# Substitutions in a nanobody against an HPt domain-containing protein

The target was an HPt domain-containing protein from Prolixibacteraceae.

Target sequence: MDNTFQHIDPSQIETLAGGDKEFIKEMAEIFLEQIEEFVTNMGSFLQEKNWEKLAREAHTAKSSAMTFGMDDTGNLLKKIQLECEANNLDDVPGMVEDAISQLQAASPEVQELL

Starting nanobody, numbered sequentially along the chain: QLQLVESGGGLVQAGGSLRLSCTASGFVIGMGWFRQGPGKEREFVASIYRSGGKTYYADSVKGRFTISRDNAKNTLYLQMNSLKSEDTAVYYCAALVDFATYPSFPGGVADYWGKGTRVTVSS

Co-folded model of the target and the binder:
Amino acid sequence: MDNTFQHIDPSQIETLAGGDKEFIKEMAEIFLEQIEEFVTNMGSFLQEKNWEKLAREAHTAKSSAMTFGMDDTGNLLKKIQLECEANNLDDVPGMVEDAISQLQAASPEVQELL
Amino acid sequence: QLQLVESGGGLVQAGGSLRLSCTASGFVIGMGWFRQGPGKEREFVASIYRSGGKTYYADSVKGRFTISRDNAKNTLYLQMNSLKSEDTAVYYCAALVDFATYPSFPGGVADYWGKGTRVTVSS
């Protein structure tokens, strides 16, 4: 039993579940799949310099990350979204790399919820 | 920005069957069907998580309708058997992209809605 998480905080998803462990398991399965898609898509949109799609992807990723208690990652994703929308692009590549790293680091912890 | 496209509606005789489809243009965490009959409010029909786990049905359709999904095609299905005149409605596909919206889904709150497909059941 892992009593400590470094990247996620499952308290919000546990509250939504109301004690339903199968709900938590199903949501974790979905989030693991989402993480793979967020990582792939944000990487591709950054390489293509498709700032509109990158902003939309970051916005969606922020919502999911914050539900699993990844508040620092969620704030980073919000900043990626806003900087893309404002065309302030100097720091965006580094921020995307950091967000991808944080999402990937969370995956083993999300797997513990299965 | 997410688009939901329904298909499969039509005219069918009572006792017959139809299969509805809904294709989503992006990743969703859950999908479902709602319907709105003439002069009525929109009501929940069925829902399913992306994981394919738990399914939910309104009492009025339980045993007659089956919800399923194909994640590879990003497509939701509703197999409707033993159709009754009361099943006549516009059927709407609905989707969730936000985990926090999920508890409100059966009550008619969704992140995205399709334009609907008409099902008419004649006697």

All structures and outcomes here were computed, not measured.

1. The binder was changed from S to D at position 51 and D to W at position 98. S51 had grazed target E26, E29 and I30, and D98 had hydrogen-bonded to target S63. Predicted binding was worse than that of the starting sequence, which remained the working design. No reliable pose emerged. Placing a carboxylate near two target glutamates may have hurt, as may losing the hydrogen bond.

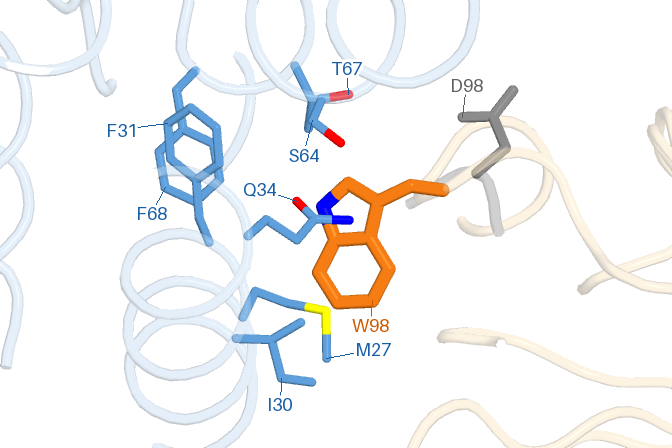
D to W at position 98 near target Q34, S64 and T67, with the old side chain gray, the new one orange and target residues blue. Only one of the repeated predictions is pictured each time, with dashes for its possible hydrogen bonds; the description keeps to bonds found in a majority of the models.

2. This mutant carried I to V at position 29 and Y to H at position 49. Binder I29 had rested against target I30, and Y49 against target F23. The pair pushed predicted binding downward. The binder could not be placed with confidence, so weaker hydrophobic packing was only a possible explanation.

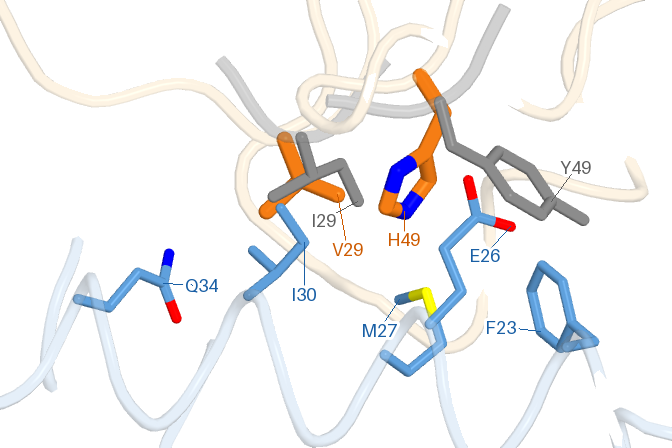
Y to H at position 49 and I to V at position 29, with target F23 and I30.

3. The substitutions were G to D at position 53 and F to L at position 105. Binder G53 had brushed target E26, while F105 had no consistent contact. The modelled complex seemed more loosely bound. Its geometry was uncertain, though the new aspartate may have been repelled by target E26.

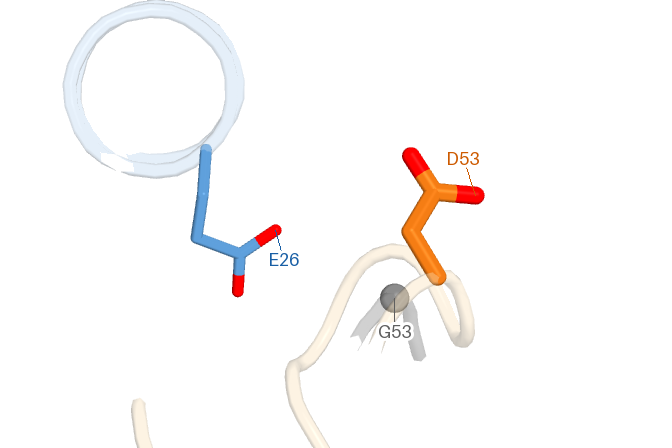
G to D at position 53 beside target E26.

4. F to M at position 27 was paired with R to I at position 50. Binder F27 had lain along target I30, E33, Q34 and E37; R50 had touched target I30 and formed a salt bridge with E33. Binding was expected to decrease relative to the working design. No dependable pose was found. Losing either the aromatic ring or the charge pair could have been responsible.

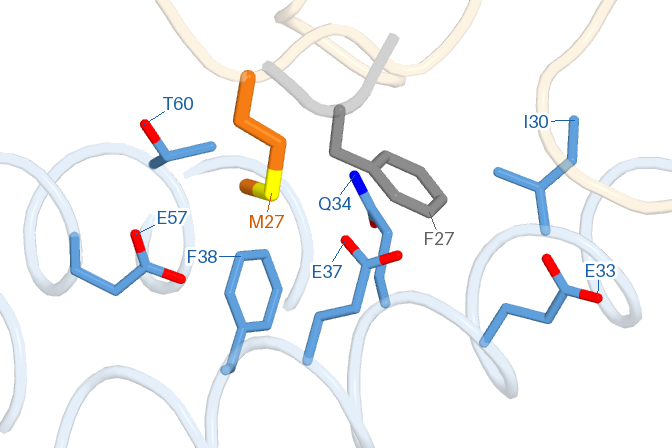
F to M at position 27, with target I30, E33, Q34 and E37.

5. This mutant combined Y to T at position 49 with S to H at position 51. Binder Y49 had contacted target F23, and S51 had only skimmed target E26, E29 and I30. In the prediction, the binder appeared to bind far more tightly, and it became the working design. H51 packed against all three residues that serine had skimmed and hydrogen-bonded to target E26 and E33, while T49 just reached E26. Histidine's polar ring plausibly suited this acidic patch, although the smaller residue at 49 may also have contributed.

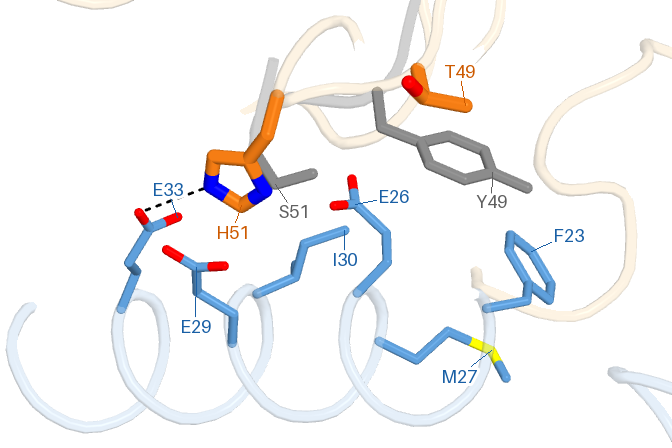
S to H at position 51 and Y to T at position 49, with target F23, E26, E29, I30 and E33.

6. H to S at position 51 came with F to L at position 99. Binder H51 had hydrogen-bonded to target E26 and E33, and F99 had sat against target M27, I30, T67 and F68. The substitutions hurt computed binding. S51 kept its bonds to E26 but lacked the E33 bond and the ring's packing, a likely cost. L99 still occupied the hydrophobic patch, gaining target F31, Q34 and S64 but losing T67.

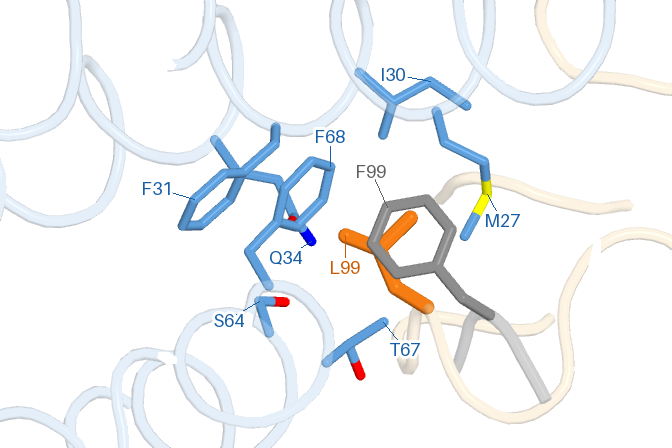
F to L at position 99 among target M27, I30, F31 and F68.

7. Next came H to L at position 51 and A to V at position 100. Binder H51 had both packed and hydrogen-bonded around target E26; A100 had no stable partner. Predicted binding was worse than that of the working design. L51 preserved the packing and the backbone bond, and V100 reached target T67. Leucine's inability to make side-chain hydrogen bonds to the glutamates may have mattered.

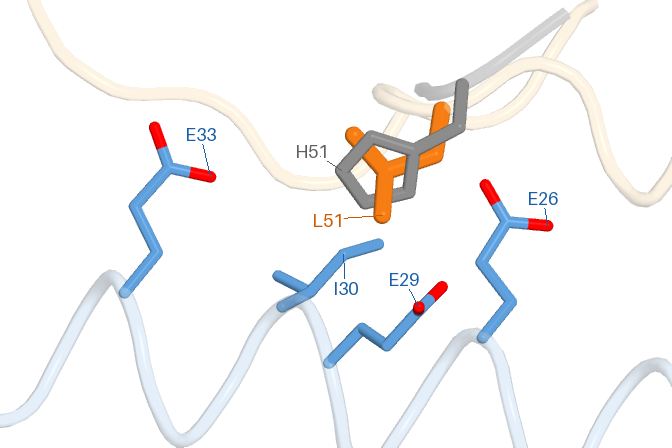
H to L at position 51, with target E26, E29, I30 and E33.

8. The mutant carried R to Y at position 50 and F to W at position 99. Binder R50 had contacted target E26 and I30 and paired with E33, while F99 had touched target M27, I30, T67 and F68. Together they pushed modelled binding sharply downward. W99 retained those partners, but Y50 kept only I30, and neighbouring H51 loosened its hold on target E26. The missing salt bridge was a likely cause, though tryptophan's bulk could not be excluded.

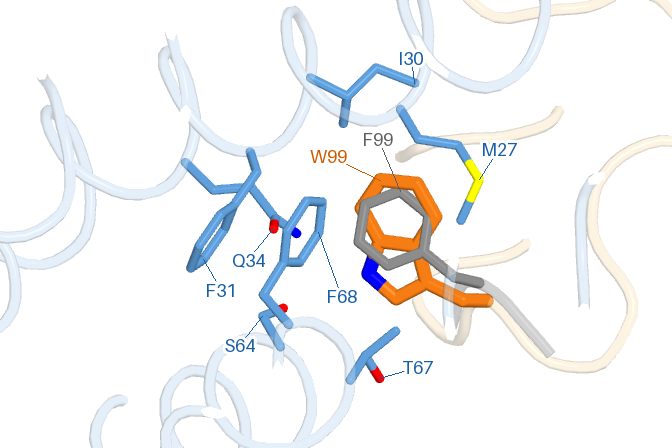
F to W at position 99, with target M27, I30, T67 and F68.

9. R to I at position 50 was combined with Y to N at position 102. Binder R50 had supplied the salt bridge to target E33; Y102 had lain against target F23, E26 and I30, hydrogen-bonding to E26. The predicted complex seemed far more loosely bound. It had no trustworthy pose, perhaps because a charge pair and a broad aromatic contact were removed at once.

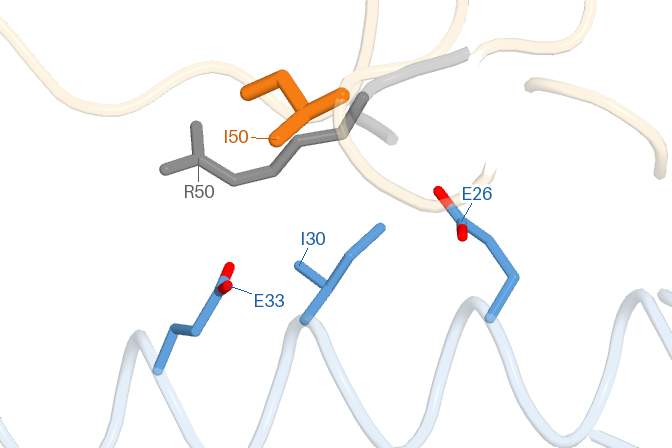
R to I at position 50, laid onto the earlier design's pose, with target E26, I30 and E33.

10. The substitutions were H to G at position 51 and F to L at position 99. Binder H51 had engaged target E26, E29, I30 and E33, and F99 the patch around target M27. Binding was expected to fall relative to the working design. G51 scarcely reached E26, and L99 made the same contacts as in mutant 6. The loss of histidine's interactions probably contributed, but was again inseparable from the leucine's effect.

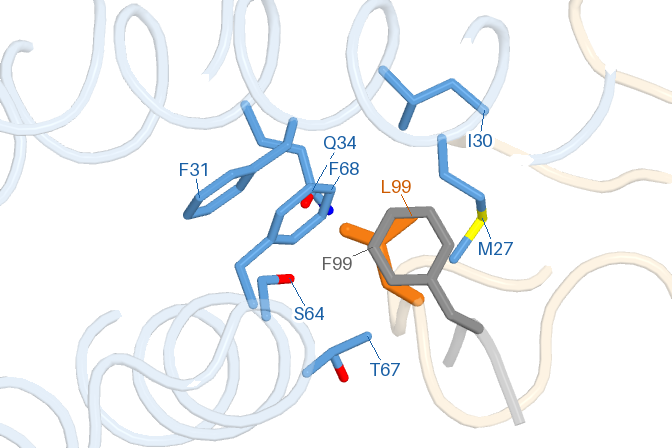
F to L at position 99, with target M27, I30, Q34, S64 and F68.

11. This mutant had G to V at position 53 and K to R at position 54. Binder G53 had lacked a persistent contact, and K54 had formed a salt bridge with target D20. The binder appeared to bind more tightly in the model, and both substitutions were carried forward. V53 packed against target E22, F23 and E26, with a backbone hydrogen bond to E26. R54 kept the salt bridge, leaned on target F23 and hydrogen-bonded to the backbone of target A17. Wider coverage around F23 probably helped.

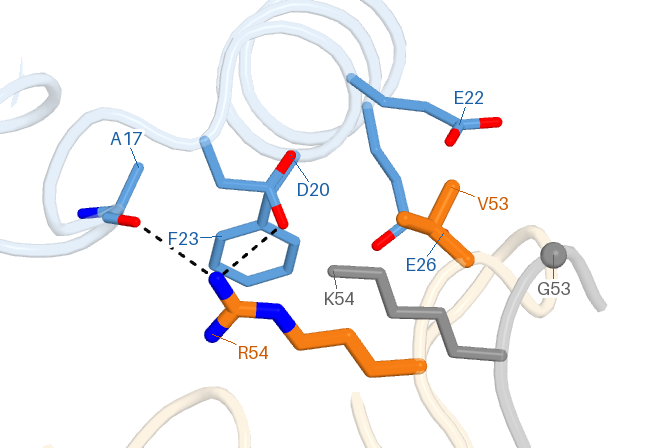
K to R at position 54 and G to V at position 53, with target A17, D20, E22, F23 and E26.

12. R to E at position 50 accompanied G to Y at position 52. Binder R50 had touched target I30 and paired with E33, and the G52 backbone had hydrogen-bonded to target E26. The substitutions badly hurt predicted binding. No convincing pose remained. Charge reversal likely set the binder against E33, and tyrosine may have strained a loop shaped around glycine.

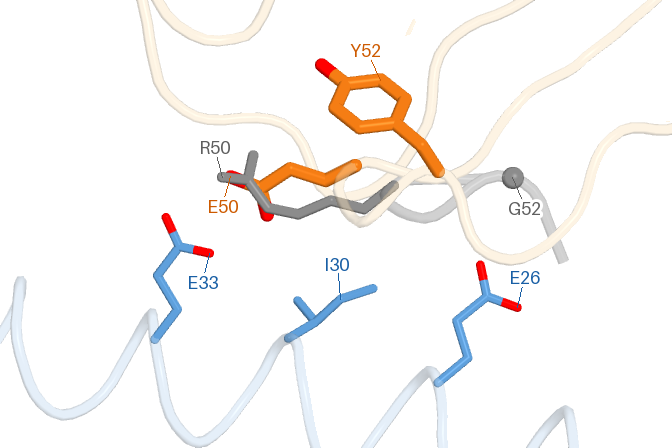
R to E at position 50 and G to Y at position 52, with target E26, I30 and E33.

13. The mutant combined Y to R at position 102 and Y to W at position 112. Binder Y102 had covered target F23, M27 and I30 and hydrogen-bonded to E26; Y112 had grazed target R56. Computed binding was far worse than that of the working design. Neither new residue held a lasting contact. Despite the acidic surroundings, position 102 seemed to need hydrophobic packing more than positive charge.

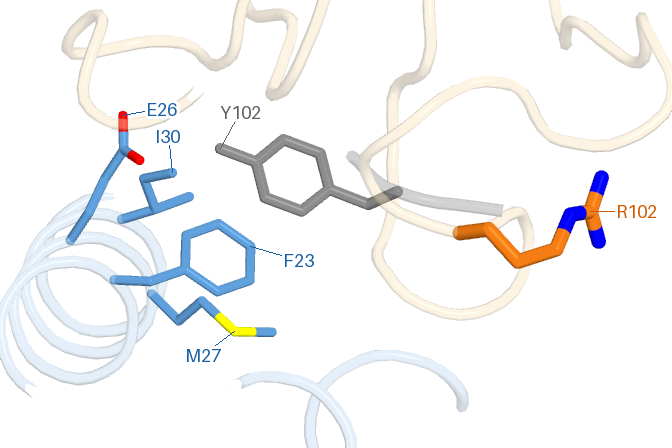
Y to R at position 102, with target F23, E26, M27 and I30.

14. V to L at position 53 was paired with P to Y at position 103. Binder V53 had contacted target E22, F23 and E26, and P103 had rested on F23. The pair drove predicted binding steeply downward. Both new residues kept those packing partners, but backbone hydrogen bonds disappeared from binder positions 52 and 53 to target E26, and from 97 to target Q34. Replacing a rigid proline or a beta-branched valine may have altered loop shape.

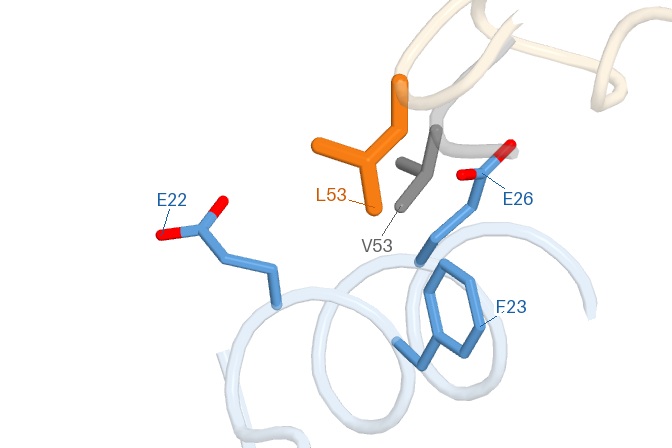
V to L at position 53, with target E22, F23 and E26.

15. The substitutions were T to I at position 49 and V to Y at position 97. Binder T49 had hydrogen-bonded to target E26, and the V97 backbone to target Q34. The modelled complex seemed much more loosely bound. I49 packed against target E26 and I30, and Y97 against target T60, but both bonds vanished, as did backbone bonds from binder H51 and G52 to E26. The larger side chains may have displaced the loops.

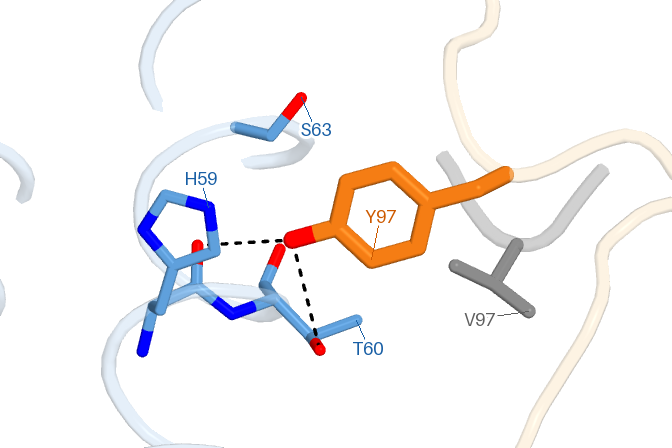
V to Y at position 97, with target H59, T60 and S63.

16. This mutant carried G to A at position 30 and A to S at position 100. Binder G30 had made no regular contact, and A100 had brushed target S63. Binding was expected to increase greatly, and the mutant became the working design. Neither new residue added a contact. Elsewhere, binder F27 and H51 gained packing against target I30, and R54 against target E26, while T49 and H51 lost contacts with E26. These shifts did not clearly explain the gain; alanine may have stiffened its loop.

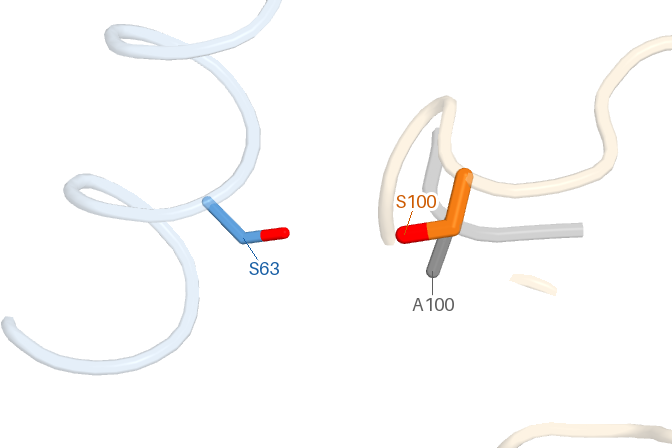
A to S at position 100 beside target S63.

17. F to L at position 99 came with P to L at position 103. Binder F99 had nestled among target M27, I30, F31, S64, T67 and F68, and P103 had touched target F23. In the prediction, the binder appeared to bind far less tightly. L103 still met F23, but both L99 and binder Y102 lost target I30. Poorer filling of the patch or a more flexible loop could have accounted for this.

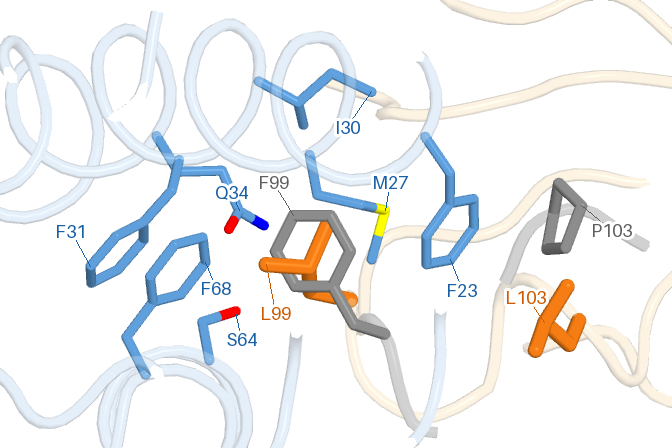
F to L at position 99 and P to L at position 103, with target F23, M27, I30 and F68.

18. The mutant had V to I at position 53 and F to Y at position 99. Binder V53 had touched target E26, and F99 had filled the patch around target I30 and F31. The substitutions severely hurt computed binding. I53 stayed on E26, but binder R54 lost its salt bridge there. Y99 hydrogen-bonded to target Q34 while losing I30 and F31, suggesting that a hydroxyl fitted this largely nonpolar site poorly.

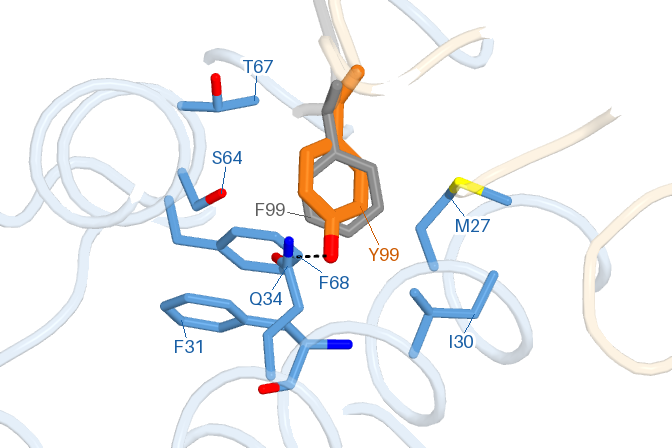
F to Y at position 99, with target M27, I30, F31 and Q34.

19. V to H at position 53 was combined with V to S at position 97. Binder V53 had contacted target E26; V97 had touched target T60 and made a backbone hydrogen bond to Q34. Predicted binding was about on par with that of the working design, which was retained. H53 still met E26, and S97 lost T60 but kept the backbone bond, which may have been the more important contact.

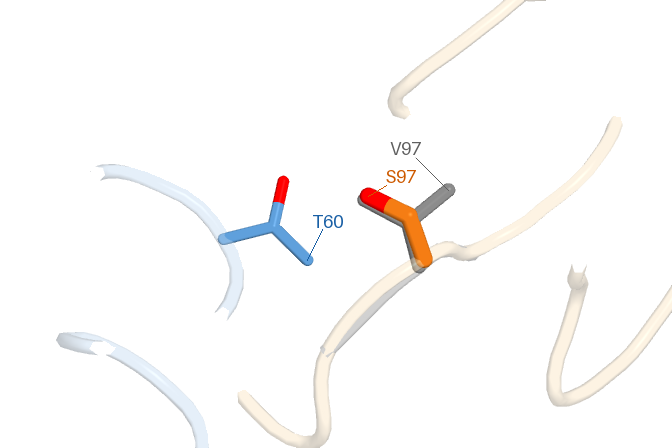
V to S at position 97 beside target T60.

The best design was mutant 16, predicted to bind far better than the start and modelled with a confident interface. It had acquired A30, T49, H51, V53, R54 and S100.

Final sequence: QLQLVESGGGLVQAGGSLRLSCTASGFVIAMGWFRQGPGKEREFVASITRHGVRTYYADSVKGRFTISRDNAKNTLYLQMNSLKSEDTAVYYCAALVDFSTYPSFPGGVADYWGKGTRVTVSS

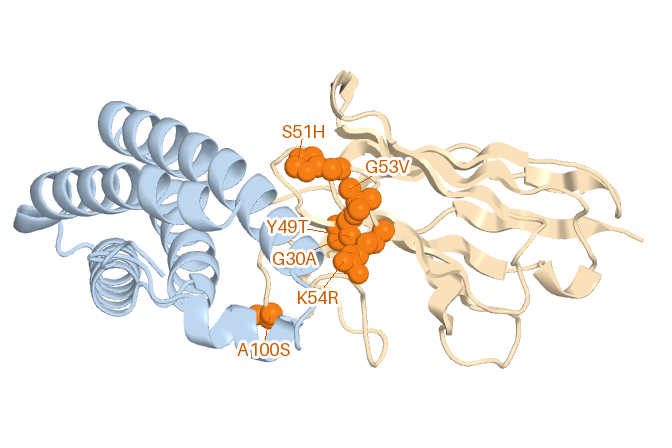
The final complex, with the target pale blue, the binder pale orange and side chains that differ from the start as orange spheres.

The predictions favored a binder that covered the target's hydrophobic helical surface and complemented the acidic residues beside it. Because substitutions came in pairs, preferences at single positions remained inferences. Binder F99 filled the patch formed by target M27, I30, F31 and F68, and every mutant with leucine, tryptophan or tyrosine there fared worse. An aromatic Y102 and a rigid P103 covered target F23, while binder F27 and I29 added hydrophobic packing at target I30.

Along the acidic edge, the favored binder residues were R50 and a hydrogen-bonding H51 facing target E33, and R54 between target D20 and E26. Compact residues suited binder positions 30, 49, 97 and 100, and position 53 appeared to accept valine or histidine. The predictions argued against acidic residues at binder positions 50, 51 and 53, against bulky replacements for G52, V97 or P103, and against giving up R50 or the rings at 51, 99 and 102.